# Fitting a helical minibinder to dTDP-glucose 4,6-dehydratase

How do you cover a protein surface where greasy side chains sit among amides, hydroxyls and charges? Burying the greasy ones pays, but every polar group pulled out of water needs a new partner. That was the problem posed by this site on a dTDP-glucose 4,6-dehydratase from Bacillaceae. Every structure and effect I describe came from a computer prediction, not a measurement.

Here is the target: MNRVAIIGGSGFIGHNLTGFLTKNGYHVTILDRNEPKMDVDYRIIDIMDKDNLITNLQNVDSVIHLAAMVGVDSCRLNVDEVMNINFTGTRNVVEACKKNKIKKLLFSSSSEVYGDGVKCPFEETDIKLPKSTYGKAKLNSEEYLRSEAKDDFIVRVVRYFNVYGPSQRTDFVINRLLDKAYQGKELSIYGDGSQTRCFTYITDILMGTYLAFIHEGNFYEDFNIGNDFPVTINDLAEKIVDVLGSKSEVKYIPYGSEGVRDKNMEIYRRIPSINKAKSLLGYEPKVSLEQGLRKVIGERFGNKISIS

And here is the starting binder: MSKERAEFYFMLMKLDLKRLNELLDLLEKSLKDGDKEMSKEAAKQFKEQAKEFIKDVEEFEKELEKE

Predicted complex (target, then binder):
């Protein structure tokens, strides 16, 4: 049985990926600051403590390093944590892998590394122009990992595009809007709602991550993983209201308000090319936004349609 | 001064400079190819990236002032 450690595995993606990998014959050990809320082998770690990582990566064949911080607004408030996880912590993970003779590492990156880009859709070979500290930290980690992907050390980088699912945190745009619409409350949209996103249901993320993880090829490979079907935040809100049968109205909140990112950090176009993942991995996202929303609604609200 | 925070912003400054160089390379290629739309976009992104560089320099300076 292949033994895999998931660093940062107690969060949303790690929880789901654990179940997915277990079904695919892997023995999963979660390494995290926090105890996982599932019945799985785990080790409590401090990513800043290199010796602790070396010890806790014993008897592991491969590593999936999931960065813990998400979202631009969280990064503005927690620069030290972003720095620790992505700058220092990633280096500690690689050193611990080498000490334990671990030969494969998958790193979760983010569409934030692209910024607005120079063109759309975003290709893996495009110039990355991150606009936020979070995006810059992710890109710095990618470049470090590329330089380390040699000799017998294989690195895979996956860049996720707006992951959602029933157990995602409630402050993520889809779950936040769904909860408000279900309650018949006002939907708050940042700016004018014209920003475009490709929302990817968690099962399409798990499949793409797995395919990248098992991929045989160059020492370093990077992949956009996600749905390539764009919607505006306004379109998202309308779809949510329609699917729930909600009476909720939209309220627009200016950028730079308390708790809202500045406009200059907002990425207006986040549309991936997934051609590389399709051709090299056979990757094909299968869950449309409407299908994904109905799955989240069923899991969160029991398939009830709002009557408010 | 947090040495780790100062080093972090210094590395972001290096990342910014690398991006600016890549944008200049893109601009040079697009001008040679006569790709006017890419030339306009590369120049626009160069300006935005230069603003990011200044911001990271300012954050680095703030860390130096925390003695």
């Amino acid at each position: 049985m292949n033994r895999v450690a998931i660093i940062g595995g107690s969060g949303f993606i790690g929880h789901n990926l654990t179940g997915f990998l277990t079904k695919n014959g892997y023995h999963v050990t979660i390494l995290d600051r926090n105890e996982p809320k599932m019945d799985v082998d785990y080790r409590i770690i401090d990513i800043m403590d290199k010796d602790n990582l070396i010890t806790n990566l014993q008897n592991v064949d491969s590593v999936i390093h999931l960065a813990a911080m998400v979202g631009v607004d969280s990064c503005r408030l927690n620069v030290d944590e972003v720095m620790n996880i992505n700058f220092t912590g990633t280096r500690n993970v690689v050193e611990a892998c080498k000490k334990n003779k671990i030969k494969k590492l998958l790193f979760s990156s983010s569409s934030e590394v692209y910024g607005d880009g120079v063109k759309c859709p975003f290709e893996e070979t495009d110039i990355k122009l991150p606009k936020s500290t979070y995006g810059k930290a992710k890109l710095n980690s990618e470049e470090y990992l590329r330089s380390e992907a040699k000799d017998d050390f294989i690195v895979r980088v996956v860049r996720y595009f707006n992951v959602y699912g029933p157990s995602q945190r409630t402050d993520f745009v889809i779950n936040r809007l769904l909860d408000k619409a279900y309650q018949g409350k006002e939907l708050s949209i940042y700016g004018d709602g014209s920003q475009t996103r490709c929302f990817t249901y968690i099962t399409d993320i798990l499949m793409g991550t797995y395919l990248a993880f098992i991929h045989e090829g160059n020492f370093y490979e990077d992949f956009n993983i996600g749905n390539d079907f764009p919607v505006t935040i306004n379109d998202l809100a309308e779809k949510i209201v329609d699917v729930l049968g909600s009476k909720s109205e939209v309220k627009y909140i200016p950028y730079g308000s308390e708790g809202v990112r500045d406009k200059n950090m907002e990425i207006y176009r986040r549309i991936p090319s997934i051609n590389k993942a399709k051709s090299l991995l056979g990757y094909e996202p299968k869950v449309s936004l409407e299908q994904g929303l109905r799955k989240v609604i069923g899991e969160r609200f029991g398939n009830k349609i709002s009557i408010s | 001064m947090s040495k780790e925070r100062a080093e972090f912003y210094f590395m972001l400054m290096k990342l910014d400079l690398k991006r600016l160089n890549e944008l200049l390379d893109l601009l040079e290629k697009s001008l040679k190819d006569g790709d006017k739309e890419m030339s306009k976009e590369a120049a626009k992104q160069f300006k935005e990236q230069a603003k990011e560089f200044i911001k990271d320099v300012e954050e680095f300076e703030k860390e130096l002032e925390k003695e």

The binder had 67 residues, so any higher number belongs to the target. Its first helix ran from the target's M83 and F87, past K136 and E143, to loops carrying V118, I127 and L129. Its second helix also met those loops and K136. At each step, a script made several mutations in the incumbent, the best design so far.

## The helical face around M83 and K136

In step one, E7K+Y9F+L23I+D56N gave a large loss in predicted affinity. The binder's D56 had formed a salt bridge with the target's K136, and L23 had rested on L129, while E7 and Y9 only grazed the surface. Removing the aspartate's charge may have hurt, but the variant could not be placed reliably, so I cannot say which contacts survived.

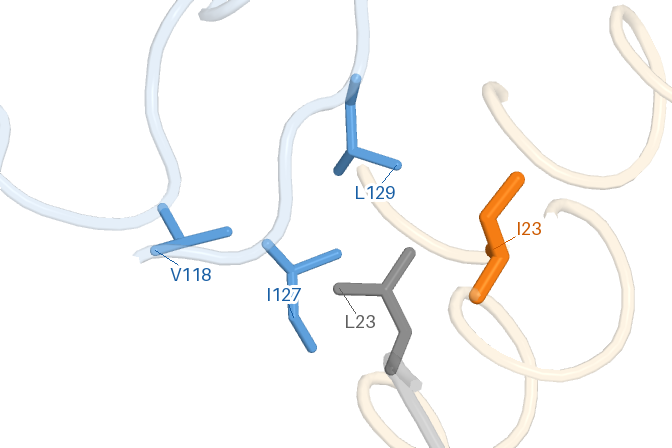
L23I is shown near the target's V118, I127 and L129, with the old side chain gray, the new one orange and target residues blue. Each close-up shows one of several predicted models, with close polar atoms joined by dashes; only those that persist from model to model count as bonds in the text.

In step two, the F8Y+K18R+R19K+E22R mutations sharply reduced modelled affinity. On the first helix, F8 had nestled among the target's M83, F87, T133 and A137, K18 and R19 had paired with E143, and E22 had touched I127. With no trustworthy pose for the variant, no single mutation could be blamed. The starting design stayed.

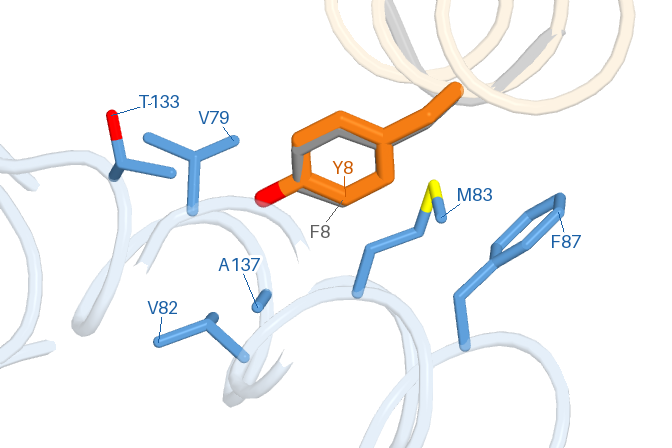
F8Y is overlaid on the earlier design's pose, beside the target's M83, F87, T133 and A137.

When the binder took on E4Q+F8Y+L12F in step three, its predicted engagement was greatly enhanced. Position 4 traded contact with the target's M83 for a hydrogen bond to N84. Y8 lay against V79, D80 and M83 and hydrogen-bonded to N84 and T88. Where L12 had met only K136, the larger F12 also reached V79, M83 and T133.

My reading is that the rings covered the hydrophobic patch while the hydroxyl and amide satisfied its polar neighbors. The credit belongs to the set, since F8Y had also appeared in the previous loser. This variant became the incumbent.

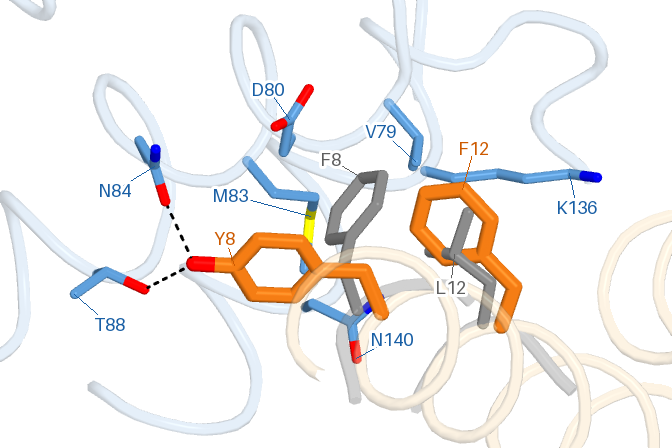
F8Y and L12F are shown among the target's V79, D80, M83, N84, T88 and K136.

Applied to that incumbent in step four, M11W+L15E+E41L+Q45R disfavored predicted binding and was dropped. The binder's W11 still reached the target's F87, L41 kept V118, and R45 added a hydrogen bond to the G117 backbone. But L15 had lain against K136 and L139, and its replacement put a negative charge near E143. Lost packing and repulsion there were plausible costs.

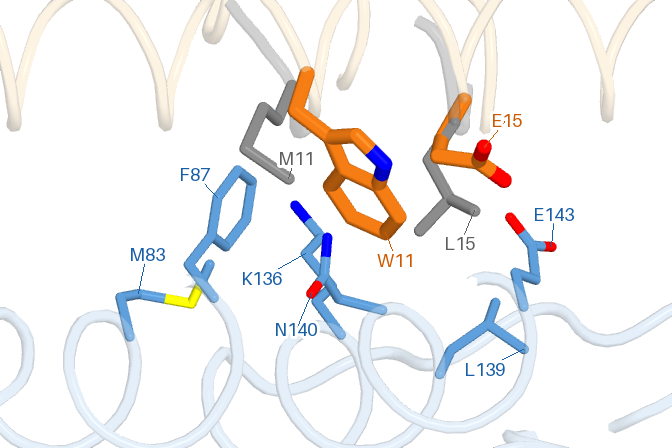
M11W and L15E are shown with the target's F87, K136, L139, N140 and E143.

In step five, computed affinity following Y8F+R19K+L26E+E41L turned out far lower. Without its hydroxyl, the binder's residue 8 lost the hydrogen bonds to the target's N84 and T88. E26 gave up leucine's hold on V118 and I127, and L41 only brushed V118, although K19 kept the bridge to E143. The damage may therefore have come from both ends of the interface.

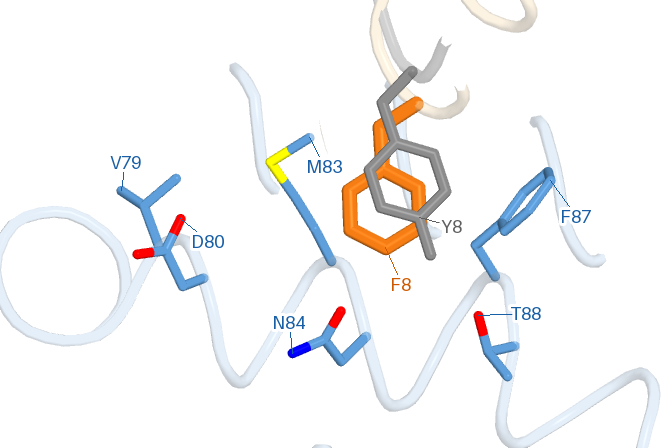
Y8F is shown beside the target's M83, N84, F87 and T88.

## The charged edges at E143 and D80

For step six, Q4S+R19Q+E41D+E52Q, the predicted effect on binding was unfavorable. The binder's shorter S4 no longer reached N84, and D41 scarcely met V118. Q52 still touched the target's K136 but could not form a salt bridge, while Q19 exchanged the E143 bridge for a hydrogen bond to the K128 backbone. I suspect the losses at N84 and K136, though neither was tested alone.

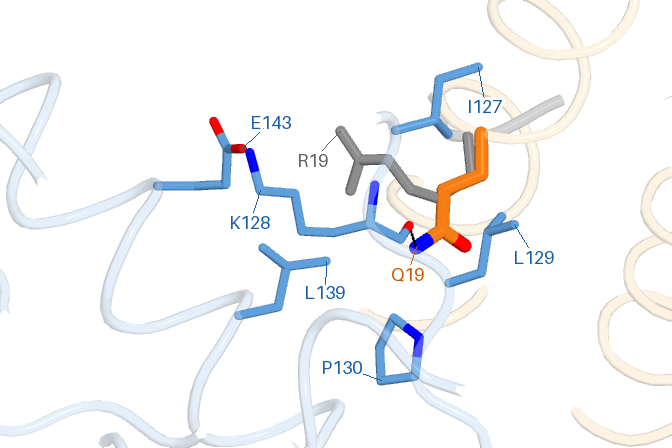
R19Q is shown near the target's K128, L129, L139 and E143.

Step seven, R5W+L15F+E22R, brought a steep loss in expected affinity. The binder's R5 had paired with the target's D80, which tryptophan could not do by charge. L15 had fitted against K136 and L139, where a ring may have been too bulky, and E22 had leaned on I127. These remained guesses, because no dependable pose emerged.

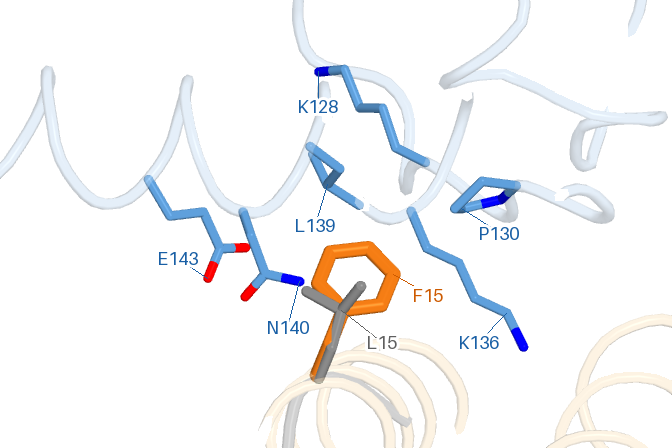
L15F is superimposed on the earlier design's pose, near the target's K136, L139, N140 and E143.

In step eight, the R5I+F12Y+E22L+E41Q mutations greatly reduced predicted affinity. The binder's I5 touched E81 in place of the D80 salt bridge. Y12 left V79, M83 and T133 and hydrogen-bonded to N84, while Q4 lost its own bond to that residue. The new hydroxyl may thus have disturbed an existing arrangement. L22 and Q41 kept their loop contacts, and Q41 even added a bond to the G117 backbone, without rescuing the design.

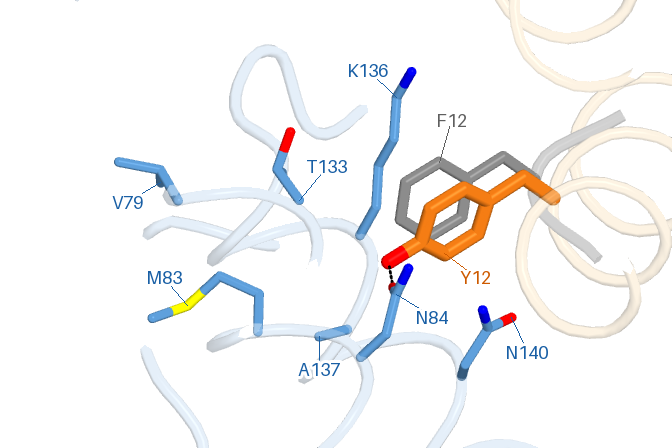
F12Y is shown among the target's V79, M83, N84, K136 and N140.

Once the binder took on Q4I+R5Q+E22Q in step nine, its modelled engagement was badly impaired. I4 could not hydrogen-bond to the target's N84, and Q5 lost the grip on V79 and D80. The binder's Y8 and Y9 also slipped off V79, whereas Q22 stayed on I127. That suggested the polar contacts early in the first helix helped seat the neighboring rings.

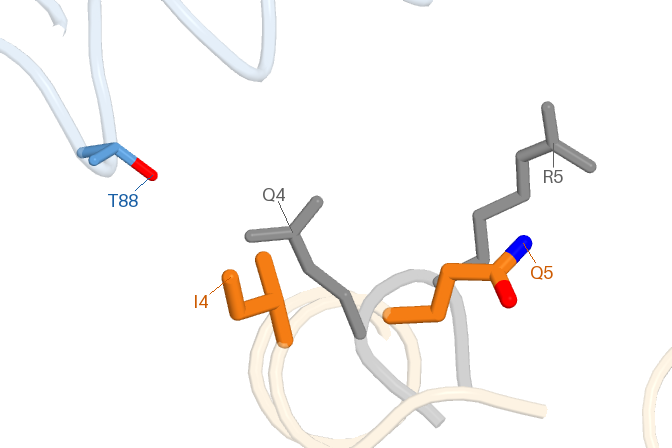
R5Q and Q4I are shown with the target's T88, the old binder laid onto the new pose.

Applied to the incumbent in step ten, Q4L+L15E+R19I+Q49E strongly disfavored predicted binding. The mutations removed the binder's amide at N84 and its arginine at E143, and added acids where L15 had met K136 and L139 and where Q49 had skimmed L129. Positions 4 and 15 were familiar suspects, but the new pose was too uncertain to confirm either.

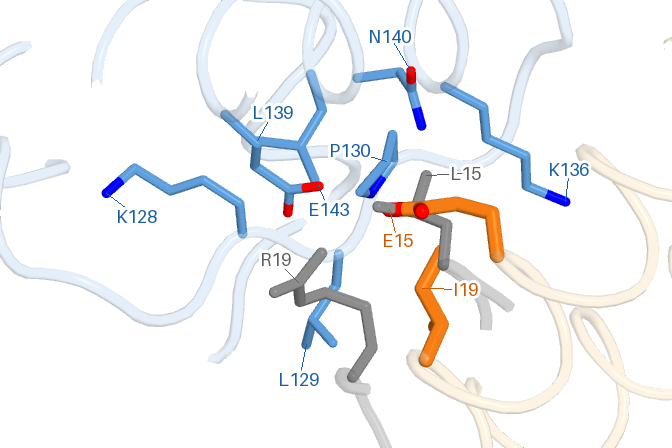
R19I and L15E are shown beside the target's L129, K136, L139 and E143.

## From V79 across to the loops

Step eleven, Y9L+F12Y+R19D, produced a large loss in computed affinity. The binder's Y9 and F12 had both covered the target's V79, and R19 had paired with E143. An aspartate there might have repelled that glutamate, and the other mutations might have loosened the packing, but no reliable structure was available to tell.

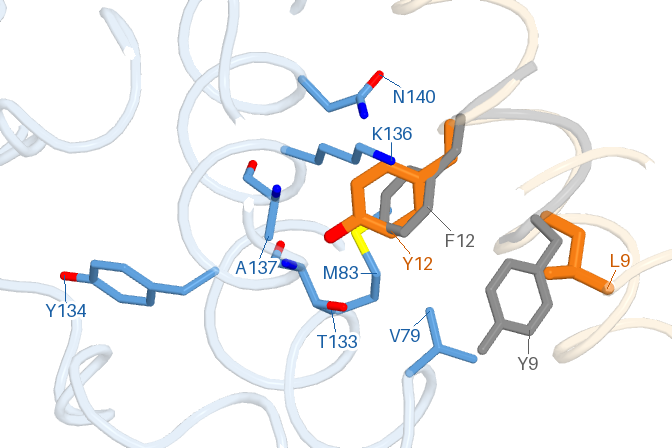
F12Y and Y9L are overlaid on the earlier design's pose, with the target's V79, M83, T133 and K136.

In step twelve, the Y9V+E22F+Q45L mutations severely reduced expected affinity. The original side chains had rested on the target's V79, I127 and L129, respectively. Those partners were all hydrophobic, yet greasier replacements did not help as a set. The variant's placement was uncertain, leaving the cause unexplained.

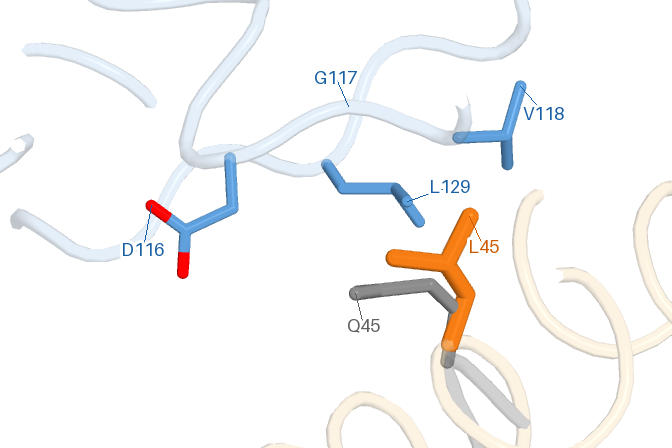
Q45L is laid onto the earlier design's pose, near the target's D116, G117, V118 and L129.

When the binder took on Y9E+K18R+E41F+Q49L in step thirteen, its predicted engagement was greatly impaired. R18 preserved the bridge to the target's E143 and F41 stayed on V118, while L49 found no lasting partner. E9, however, hardly reached V79, and Y8 lost that contact too. Uncovering V79 was one plausible cost. The incumbent was still the design from step three.

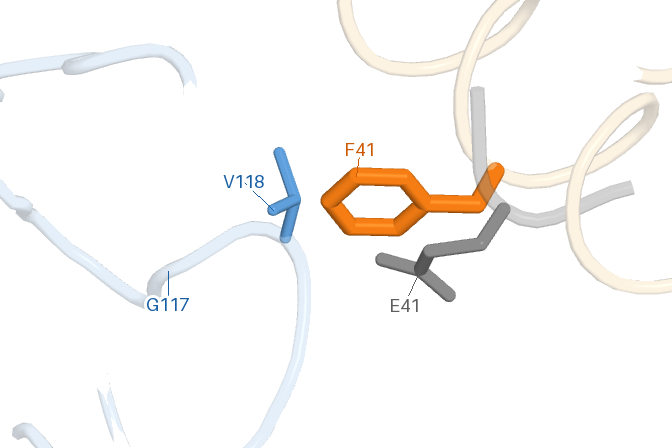
E41F is shown next to the target's G117 and V118.

Applied to it in step fourteen, M1G+R19A+E22Q+E41V favored predicted binding, and the variant became the incumbent. The binder's A19 gave up the E143 salt bridge and only brushed I127, K128 and L129, so that bridge was dispensable here, perhaps because K18 still paired with E143. G1 grazed D80, Q22 and V41 stayed on I127 and V118, and L15 gained contact with N140. Neutral side chains may have been cheaper than glutamates to bury against the loops, but the contacts did not single out a cause.

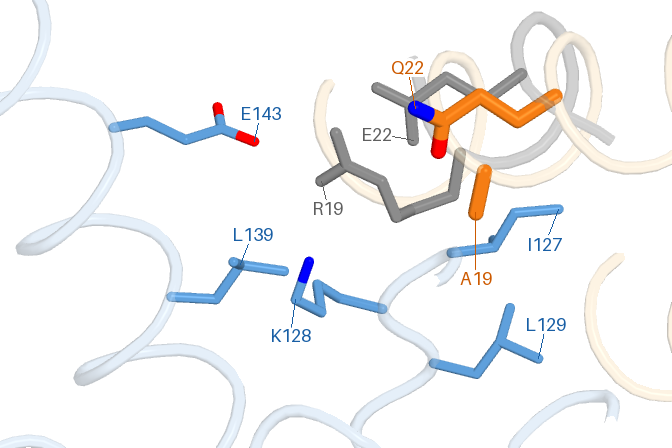
R19A and E22Q are shown with the target's I127, K128, L129, L139 and E143.

## The whole interface

That design was the best overall, with predicted binding far better than at the start. It carried M1G+E4Q+F8Y+L12F+R19A+E22Q+E41V.

Here is its sequence: GSKQRAEYYFMFMKLDLKALNQLLDLLEKSLKDGDKEMSKVAAKQFKEQAKEFIKDVEEFEKELEKE

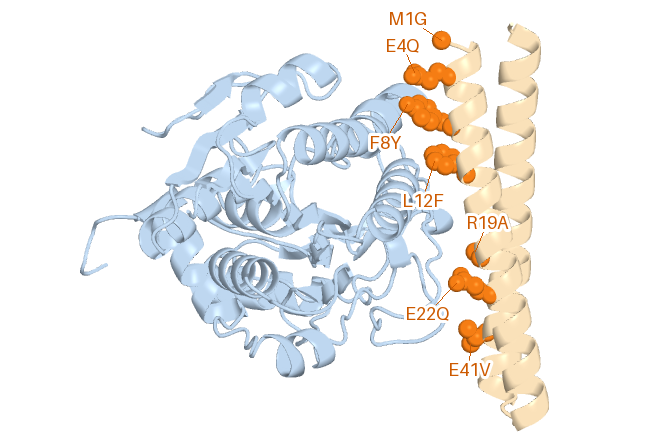
The final complex is shown with the target pale blue, the binder pale orange and side chains that differ from the start as orange spheres.

So what did this target want? With the caution that mutations always came in groups, the predictions favored aromatic cover around its V79 and M83: tyrosine at binder position 8, bonding to N84 and T88, tyrosine at 9 and phenylalanine at 12. Beside those, they favored glutamine at 4 for N84 and arginine at 5 for D80.

Farther along, the preferred binder kept hydrophobic M11 and L15 against the target's helices and L23 and L26 against its loops, joined by neutral Q22, V41 and Q45. Its K18 answered the target's E143, and E52 and D56 answered K136, while position 19 could be as small as alanine.

The predictions disfavored combinations that placed acids at binder positions 9, 15, 19 or 26, added a hydroxyl at 12, or stripped the polar groups from 4, 5 or 8. They rewarded covering the greasy surface while keeping partners for the polar groups around it.